The target is acylphosphatase from the Parcubacteria group.

Target sequence: MRKKCHFYGQVQGIGFRYVANTVAEEYGLYGWVKNNKDGSVTLVIEGLNDSVQFMIDYLKKFFHENIDKVEEKDEPEERLCSFEIKYETK

Starting nanobody binder, numbered sequentially like the target: QVQLVESGGGLVQAGDSLRLSCAASGRTFSGSLIGWFRQALGKEREFVAVIDYSSGSTYYTDSVKGRFTISRDNAKNTVYLQMNSLKPEDTAVYYCARLPAKLARYMGRAPNYMYWGQGTQVTVSS

The predicted pose of the binder on its target:
Amino acid sequence: MRKKCHFYGQVQGIGFRYVANTVAEEYGLYGWVKNNKDGSVTLVIEGLNDSVQFMIDYLKKFFHENIDKVEEKDEPEERLCSFEIKYETK
Amino acid sequence: QVQLVESGGGLVQAGDSLRLSCAASGRTFSGSLIGWFRQALGKEREFVAVIDYSSGSTYYTDSVKGRFTISRDNAKNTVYLQMNSLKPEDTAVYYCARLPAKLARYMGRAPNYMYWGQGTQVTVSS
Repeated sequence: MRKKCHFYGQVQGIGFRYVANTVAEEYGLYGWVKNNKDGSVTLVIEGLNDSVQFMIDYLKKFFHENIDKVEEKDEPEERLCSFEIKYETK
Repeated sequence: QVQLVESGGGLVQAGDSLRLSCAASGRTFSGSLIGWFRQALGKEREFVAVIDYSSGSTYYTDSVKGRFTISRDNAKNTVYLQMNSLKPEDTAVYYCARLPAKLARYMGRAPNYMYWGQGTQVTVSS
């Protein structure tokens, strides 16, 4: 399973990307996470169906107070082999 | 992946002691914080105590300081909660939970924990 998620709200500067990376490592998930210029966060995760769904639900609970909305989209798998934090140059 | 099993709950009188146990099956607790939470009827799960399994460092909520002690036995891969001077207000289902040590700064909130046991009931009558 592969999902692309957009998290909206006060979701930057709160440790979102570090928590996402830790959960991905714990569950053997691949993908990436990135802060967007509009203040949102994009997450792409790929792996076992139950583990992908667990990570999404976990992040929603973990950051519940900061998230206004989450948009989720299924995507074709790309056989990713790592999880990375993507950084923007300001 | 990791299963947590609580034991040692029961019905006791105010002033009594109980010891709860949390055992892992499958994996060791290394690299983990192991926390105890409790949930009284109609309330949210609340933080009670946590131990960093590697260092032995401990943290407690204010209402249990001096009465409860969290400890570990590395050889048995087990964490204990010694509960002394029990009060009716301590009545709850007690849960153990695991958080990766990398997330230690988030140890005080139940939603931050990844793995949970089934719970063990503690009832303290007056």

Every structure and binding outcome here comes from computation rather than experiment.

## Variant 1: Y113F

The starting design is the first template, the best design so far against which a variant is compared. Its CDR3 residue Tyr113 only grazes target Tyr58. Y113F is predicted to render the binder far less potent. No reliable bound arrangement emerges. The sparse contact does not explain this, though the missing hydroxyl may help shape the loop.

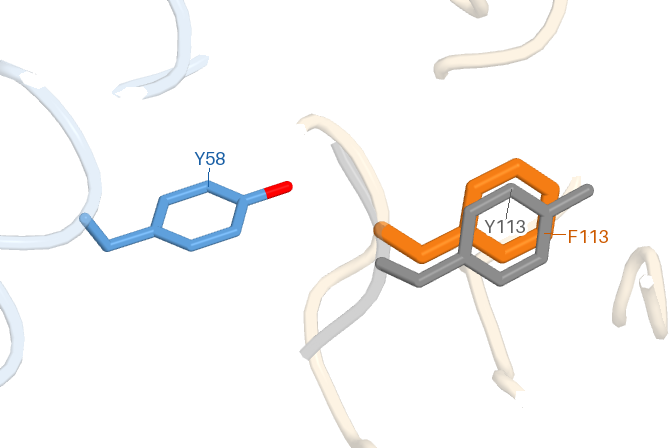
Y113F beside target Tyr58, with the old side chain gray, the new one orange and target residues blue. These views use one predicted model apiece and draw its polar contacts as dashes; the description keeps to bonds found in a majority of the models.

## Variant 2: L103Q

Leu103, in CDR3, rests against target Val19 and Thr22. With L103Q in place, the binder is predicted to bind much worse. The model cannot place it with confidence. A polar amide is probably a poor substitute for leucine on this largely nonpolar patch of helix.

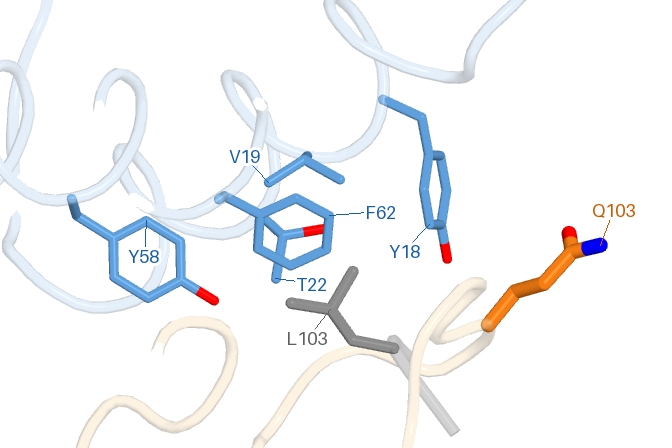
L103Q with target Tyr18, Val19, Thr22, Tyr58 and Phe62.

## Variant 3: K102H

Lys102, in CDR3, lies against target Thr22 and forms a salt bridge with Glu25. The predicted binding outlook for K102H is negative. The docking becomes uncertain. Histidine is shorter than lysine and mostly uncharged, so it probably cannot sustain the pairing with Glu25.

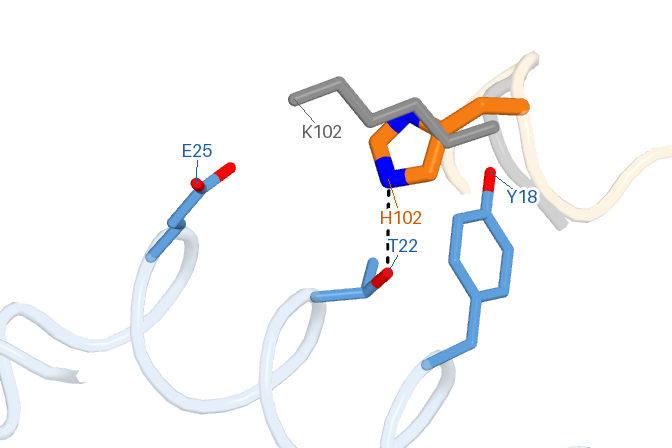
K102H with target Tyr18, Thr22 and Glu25.

## Variant 4: N112H

Asn112, in CDR3, makes a backbone hydrogen bond with target Tyr58 and leans on Phe62. N112H is predicted to strengthen binding, and this variant becomes the template. His112 keeps both interactions, so the contacts alone do not explain the gain. Its flat ring may fit the aromatic surface better than an amide does.

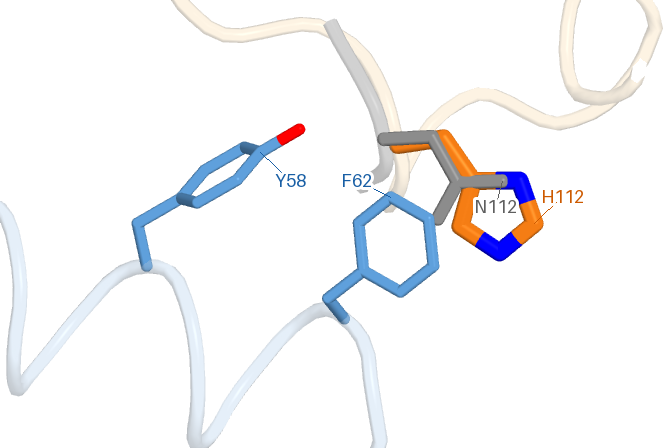
N112H with target Tyr58 and Phe62.

## Variant 5: R105Q

Arg105, in CDR3, just brushes target Tyr18. Carrying R105Q, the binder is expected to bind about as well as the template, which is retained. Gln105 has no persistent contact with the target, suggesting that arginine's length and charge contribute little here.

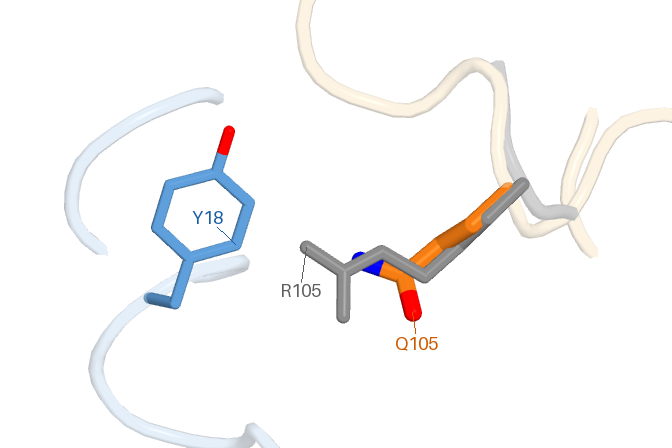
R105Q near target Tyr18.

## Variant 6: P100L+Y106L+Y113F

In the template's CDR3, Pro100 sits against target Thr22 and Glu26, Tyr106 lies on Phe62, and Tyr113 has a backbone hydrogen bond with Lys61. The computed outlook for P100L+Y106L+Y113F is strongly negative. No dependable complex is found. Y113F was already damaging alone, so the effects of losing the rigid proline and the ring at 106 cannot be separated out.

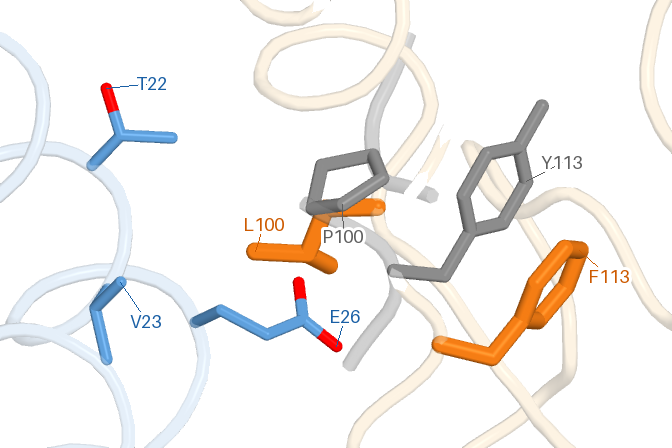
P100L and Y113F with target Thr22, Val23 and Glu26.

## Variant 7: P111F+Y115W

In CDR3, Pro111 lightly touches target Tyr58, Lys61 and Phe62, while Tyr115 rests on and hydrogen-bonds to target Tyr27. P111F+Y115W is predicted to make the binder less potent than the template.

Phe111 settles against Lys61 and Phe62, and Trp115 contacts Glu26 and Tyr27, with a hydrogen bond to Glu26. However, binder Arg109 loses its salt bridge with target Glu65. The larger rings may shift the loop, although neither can be blamed individually.

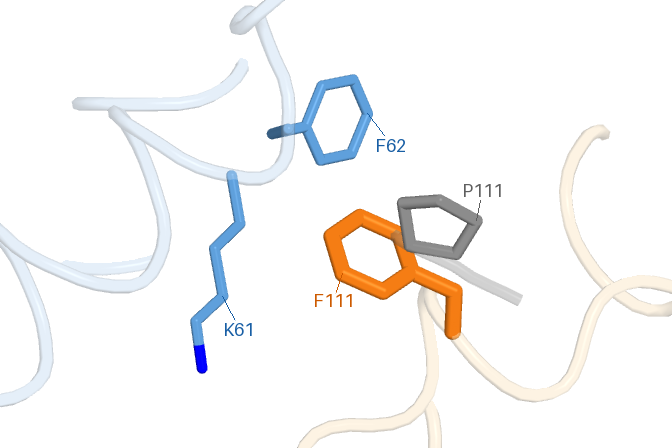
P111F with target Lys61 and Phe62.

## Variant 8: R98I+P111T+Y115F

Arg98, at the base of CDR3, forms a salt bridge with target Glu26. Binder Pro111 skims the target around Lys61, and Tyr115 hydrogen-bonds to target Tyr27. With R98I+P111T+Y115F, modelled binding is about the same, and the template stands.

Ile98 makes no lasting target contact, Thr111 lies against Lys61, and both Phe115 and binder Met114 touch Tyr27. Either the lost polar interactions are dispensable or the new packing offsets them.

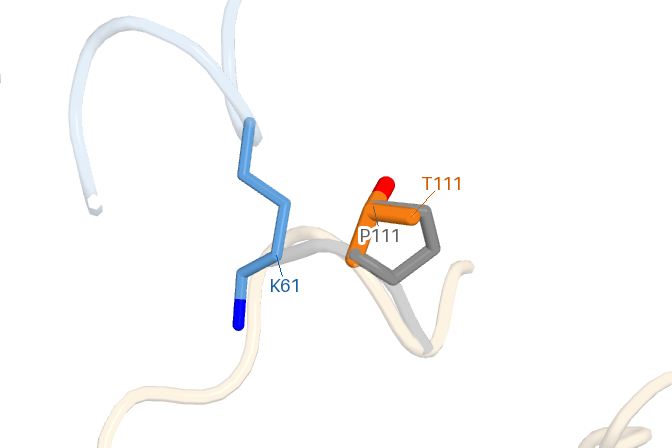
P111T beside target Lys61.

## Variant 9: M114V

Met114, in CDR3, nestles among target Val23, Glu26 and Tyr58. The predicted outlook for M114V is unfavorable.

Val114 contacts Tyr27 and Tyr58 and makes a backbone hydrogen bond with Tyr27, but no longer packs against Val23 or Glu26. Binder Tyr115 switches its hydrogen bond from Tyr27 to the Glu26 backbone, and binder Arg109 loses target Glu65. Short, branched valine probably cannot fill the space that flexible methionine occupies.

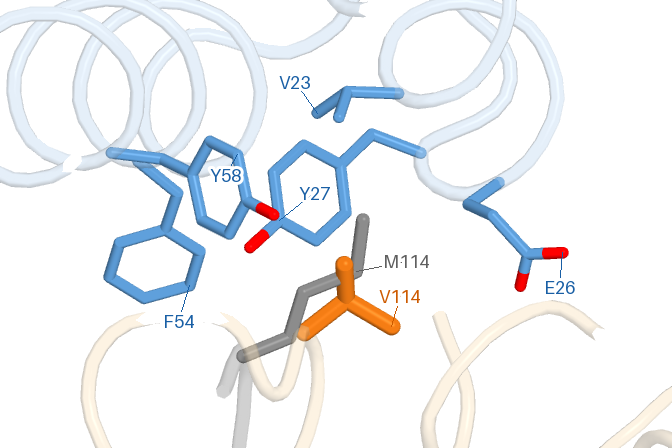
M114V with target Val23, Glu26, Tyr27, Phe54 and Tyr58.

## Variant 10: K102M

In this template, Lys102 makes a backbone hydrogen bond with target Tyr18 as well as contacting Thr22 and pairing with Glu25. K102M is expected to weaken binding. Met102 retains only a glancing contact with Thr22. Methionine offers a long chain without the charge, so this result, like that for histidine, points to the salt bridge as important.

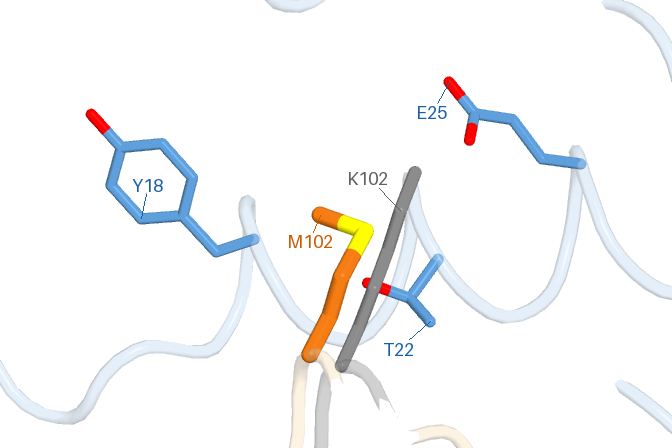
K102M with target Tyr18, Thr22 and Glu25.

## Variant 11: R105Q+P111I

Binder Arg105 grazes target Tyr18, and Pro111 has only slight contact with Tyr58, Lys61 and Phe62. With R105Q+P111I, the binder is predicted to bind better, and both replacements enter the template.

Gln105 still only grazes Tyr18, whereas Ile111 packs against Lys61 and His64. Because R105Q alone was neutral, isoleucine is the likelier source of the gain, perhaps by covering the nonpolar stem of Lys61 without the bulk of an aromatic ring.

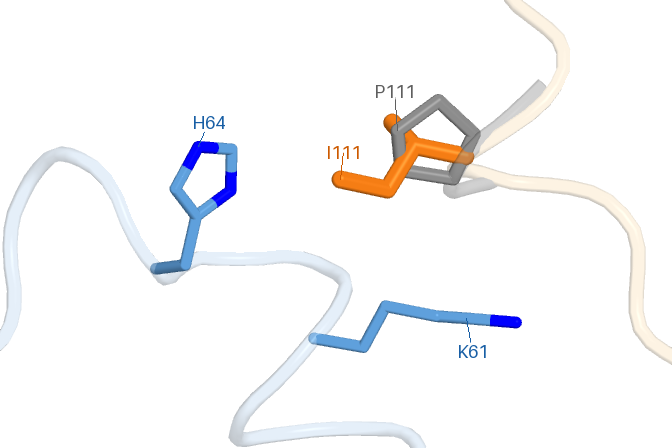
P111I with target Lys61 and His64.

## Variant 12: P100A+Y106K+R109N

In CDR3, Pro100 contacts target Thr22, Tyr106 covers Val19 and Phe62, and Arg109 pairs with Glu65. The computed outlook for P100A+Y106K+R109N is very poor. The binder finds no convincing position on the target. It gives up a backbone constraint, an aromatic ring and a salt bridge at once, and any of these losses could matter.

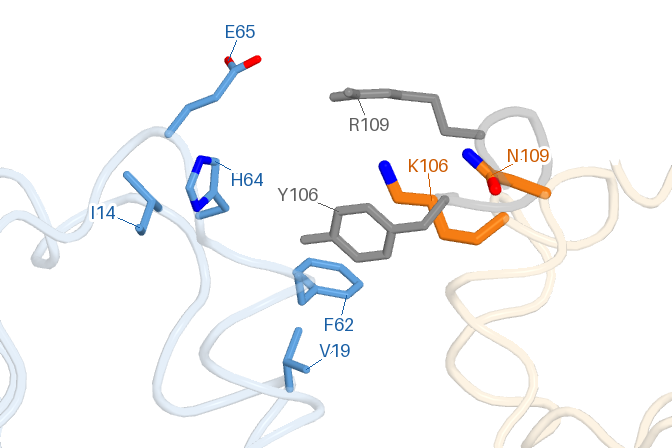
Y106K and R109N with target Ile14, Val19, Phe62, His64 and Glu65.

## Variant 13: Y106R

Binder Tyr106 spans target Val19 and Phe62. Y106R is predicted to leave the binder far less potent than the template.

Arg106 keeps Phe62 but loses Val19. Elsewhere, binder Arg109, Ile111 and Tyr115 lose their respective salt bridge to Glu65, packing with His64 and hydrogen bond to Tyr27. A flexible, charged side chain probably suits this hydrophobic patch poorly and unsettles the rest of the loop.

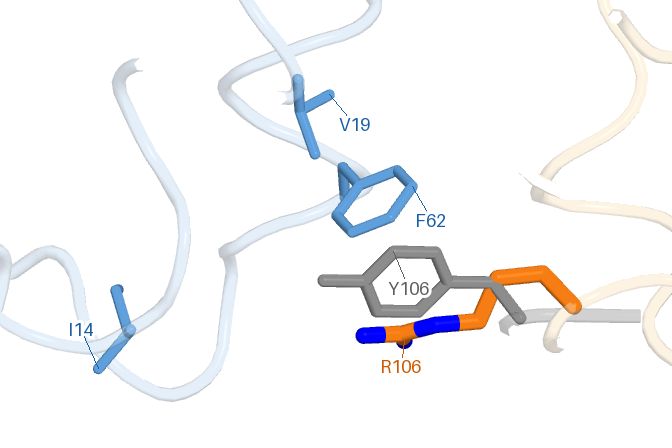
Y106R with target Ile14, Val19 and Phe62.

## Variant 14: D52N+S54D+Y115T

Asp52 and Ser54, in CDR2, have no sustained target contact, while Tyr115 packs against and hydrogen-bonds to target Tyr27. With D52N+S54D+Y115T, modelled binding improves, and all three replacements join the template.

Asn52 and Asp54 remain out of contact, and Thr115 scarcely meets Tyr27. Binder framework residue Gln1 now packs against and hydrogen-bonds to that tyrosine. Binder Arg27 loses a hydrogen bond to the target Glu26 backbone, and Ile111 loses His64. The smaller threonine may make room for Gln1, but no replacement here is tested alone.

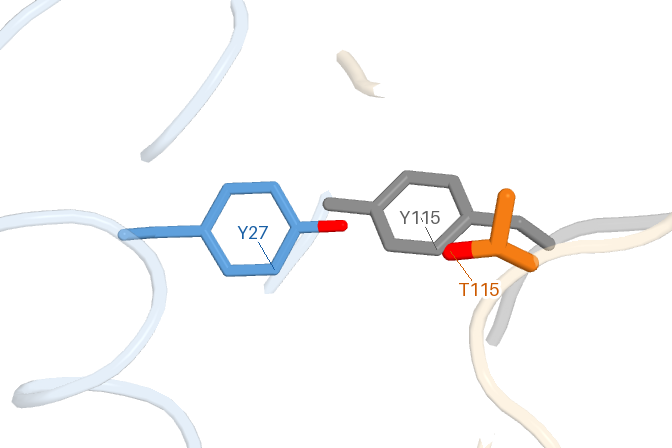
Y115T beside target Tyr27.

## Variant 15: G31N+Y53F+S55D

Gly31 in CDR1 and Tyr53 and Ser55 in CDR2 make no regular contact with the target. The predicted outlook for G31N+Y53F+S55D is neutral, so the template is kept. The new residues also stay clear of the target. Binder Gln1 loses its hydrogen bond to target Tyr27, suggesting that this bond is not essential.

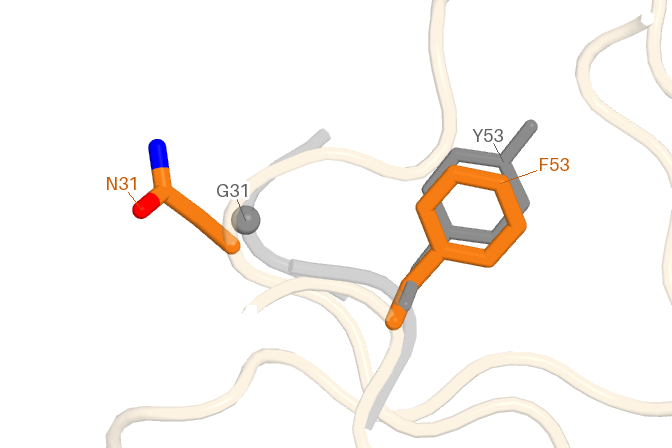
G31N and Y53F, with no target residue close enough to be drawn.

## Variant 16: Y106F+M114Y

Binder Tyr106 rests on target Val19 and Phe62, and Met114 fits among Val23, Glu26, Phe54 and Tyr58. Y106F+M114Y is expected to render the binder much less potent.

Phe106 keeps only Phe62. Tyr114 retains methionine's partners and adds target Tyr27, while binder Gln1 loses its hydrogen bond there. The ring at 114 may be too bulky, or the hydroxyl at 106 may matter; the pair cannot distinguish these explanations.

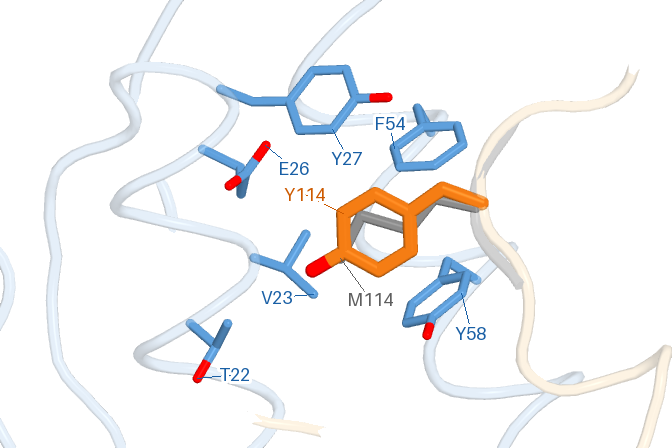
M114Y with target Thr22, Val23, Glu26, Tyr27, Phe54 and Tyr58.

## Variant 17: G31N+S55D

Binder Gly31 and Ser55 lie outside the contact surface. With G31N+S55D, the binder is expected to bind about the same, and the template is unchanged. Neither Asn31 nor Asp55 engages the target steadily, which probably explains why these polar replacements are tolerated.

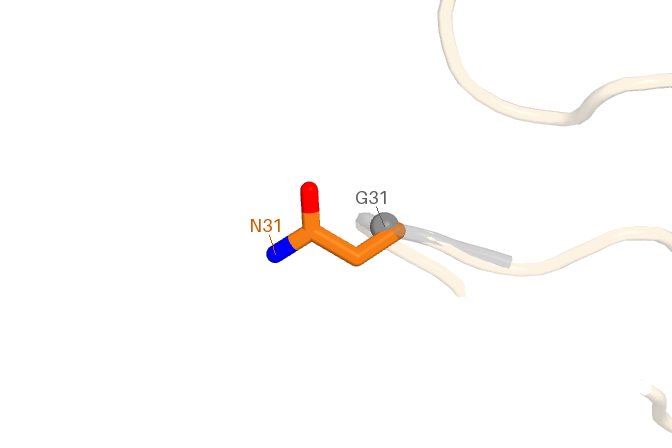
G31N, with no target residue near enough to be shown.

## Variant 18: R98P

Binder Arg98 forms a salt bridge with target Glu26. The computed outlook for R98P is sharply negative.

Pro98 has no stable target contact. Binder Pro100 and Met114 both lose Glu26, and Gln1 loses its hydrogen bond to target Tyr27. Since isoleucine was tolerated here alongside other replacements, the lost charge is unlikely to be the whole cause. Proline lacks a backbone amide hydrogen and may distort the base of CDR3.

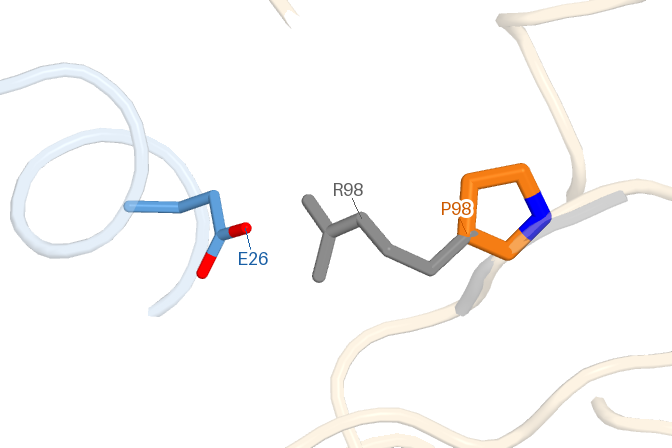
R98P beside target Glu26.

## What the predictions favor

The best design is variant 14, which carries D52N+S54D+R105Q+P111I+N112H+Y115T. It is predicted to bind far better than the starting design, with a confidently modelled interface.

Final sequence: QVQLVESGGGLVQAGDSLRLSCAASGRTFSGSLIGWFRQALGKEREFVAVINYDSGSTYYTDSVKGRFTISRDNAKNTVYLQMNSLKPEDTAVYYCARLPAKLAQYMGRAIHYMTWGQGTQVTVSS

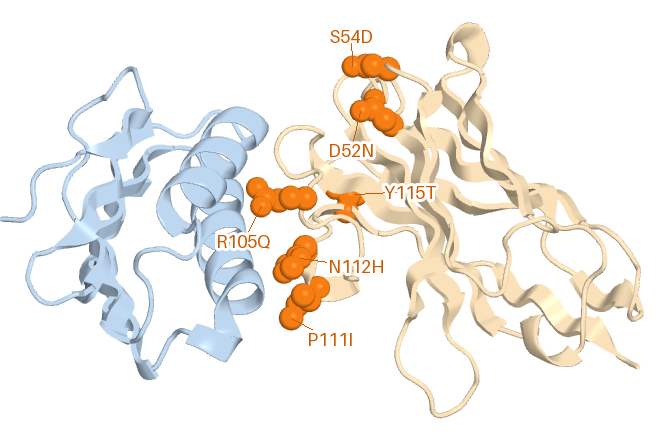
The final complex, with the target pale blue, the binder pale orange and side chains that differ from the start as orange spheres.

The predictions favor a CDR3 that lays nonpolar side chains across the target's helices. Leu103 covers target Tyr18, Val19 and Thr22, Tyr106 spans Val19 and Phe62, and flexible Met114 fits among Val23, Glu26, Phe54 and Tyr58. Histidine is preferred to asparagine at 112, against Phe62, and isoleucine appears to suit 111, against Lys61. Pro100, on Thr22 and Glu26, is worth keeping, although it is never replaced alone.

Around this core, positive binder residues meet target glutamates. Lys102 with Glu25 has the clearest support. Arg109 pairs with Glu65, while Arg98 and CDR1 Arg27 pair with Glu26. Binder positions 31, 53, 55 and 105 appear tolerant, and 115 can be small, with Gln1 contacting target Tyr27.

The predictions disfavor glutamine at 103, arginine at 106, valine at 114, proline at 98 and loss of the charge at 102. They also disfavor removing the hydroxyl of Tyr113, despite its limited contact with the target. Larger rings at 111, 114 and 115 warrant caution, since the combinations containing them add contacts yet lower predicted binding.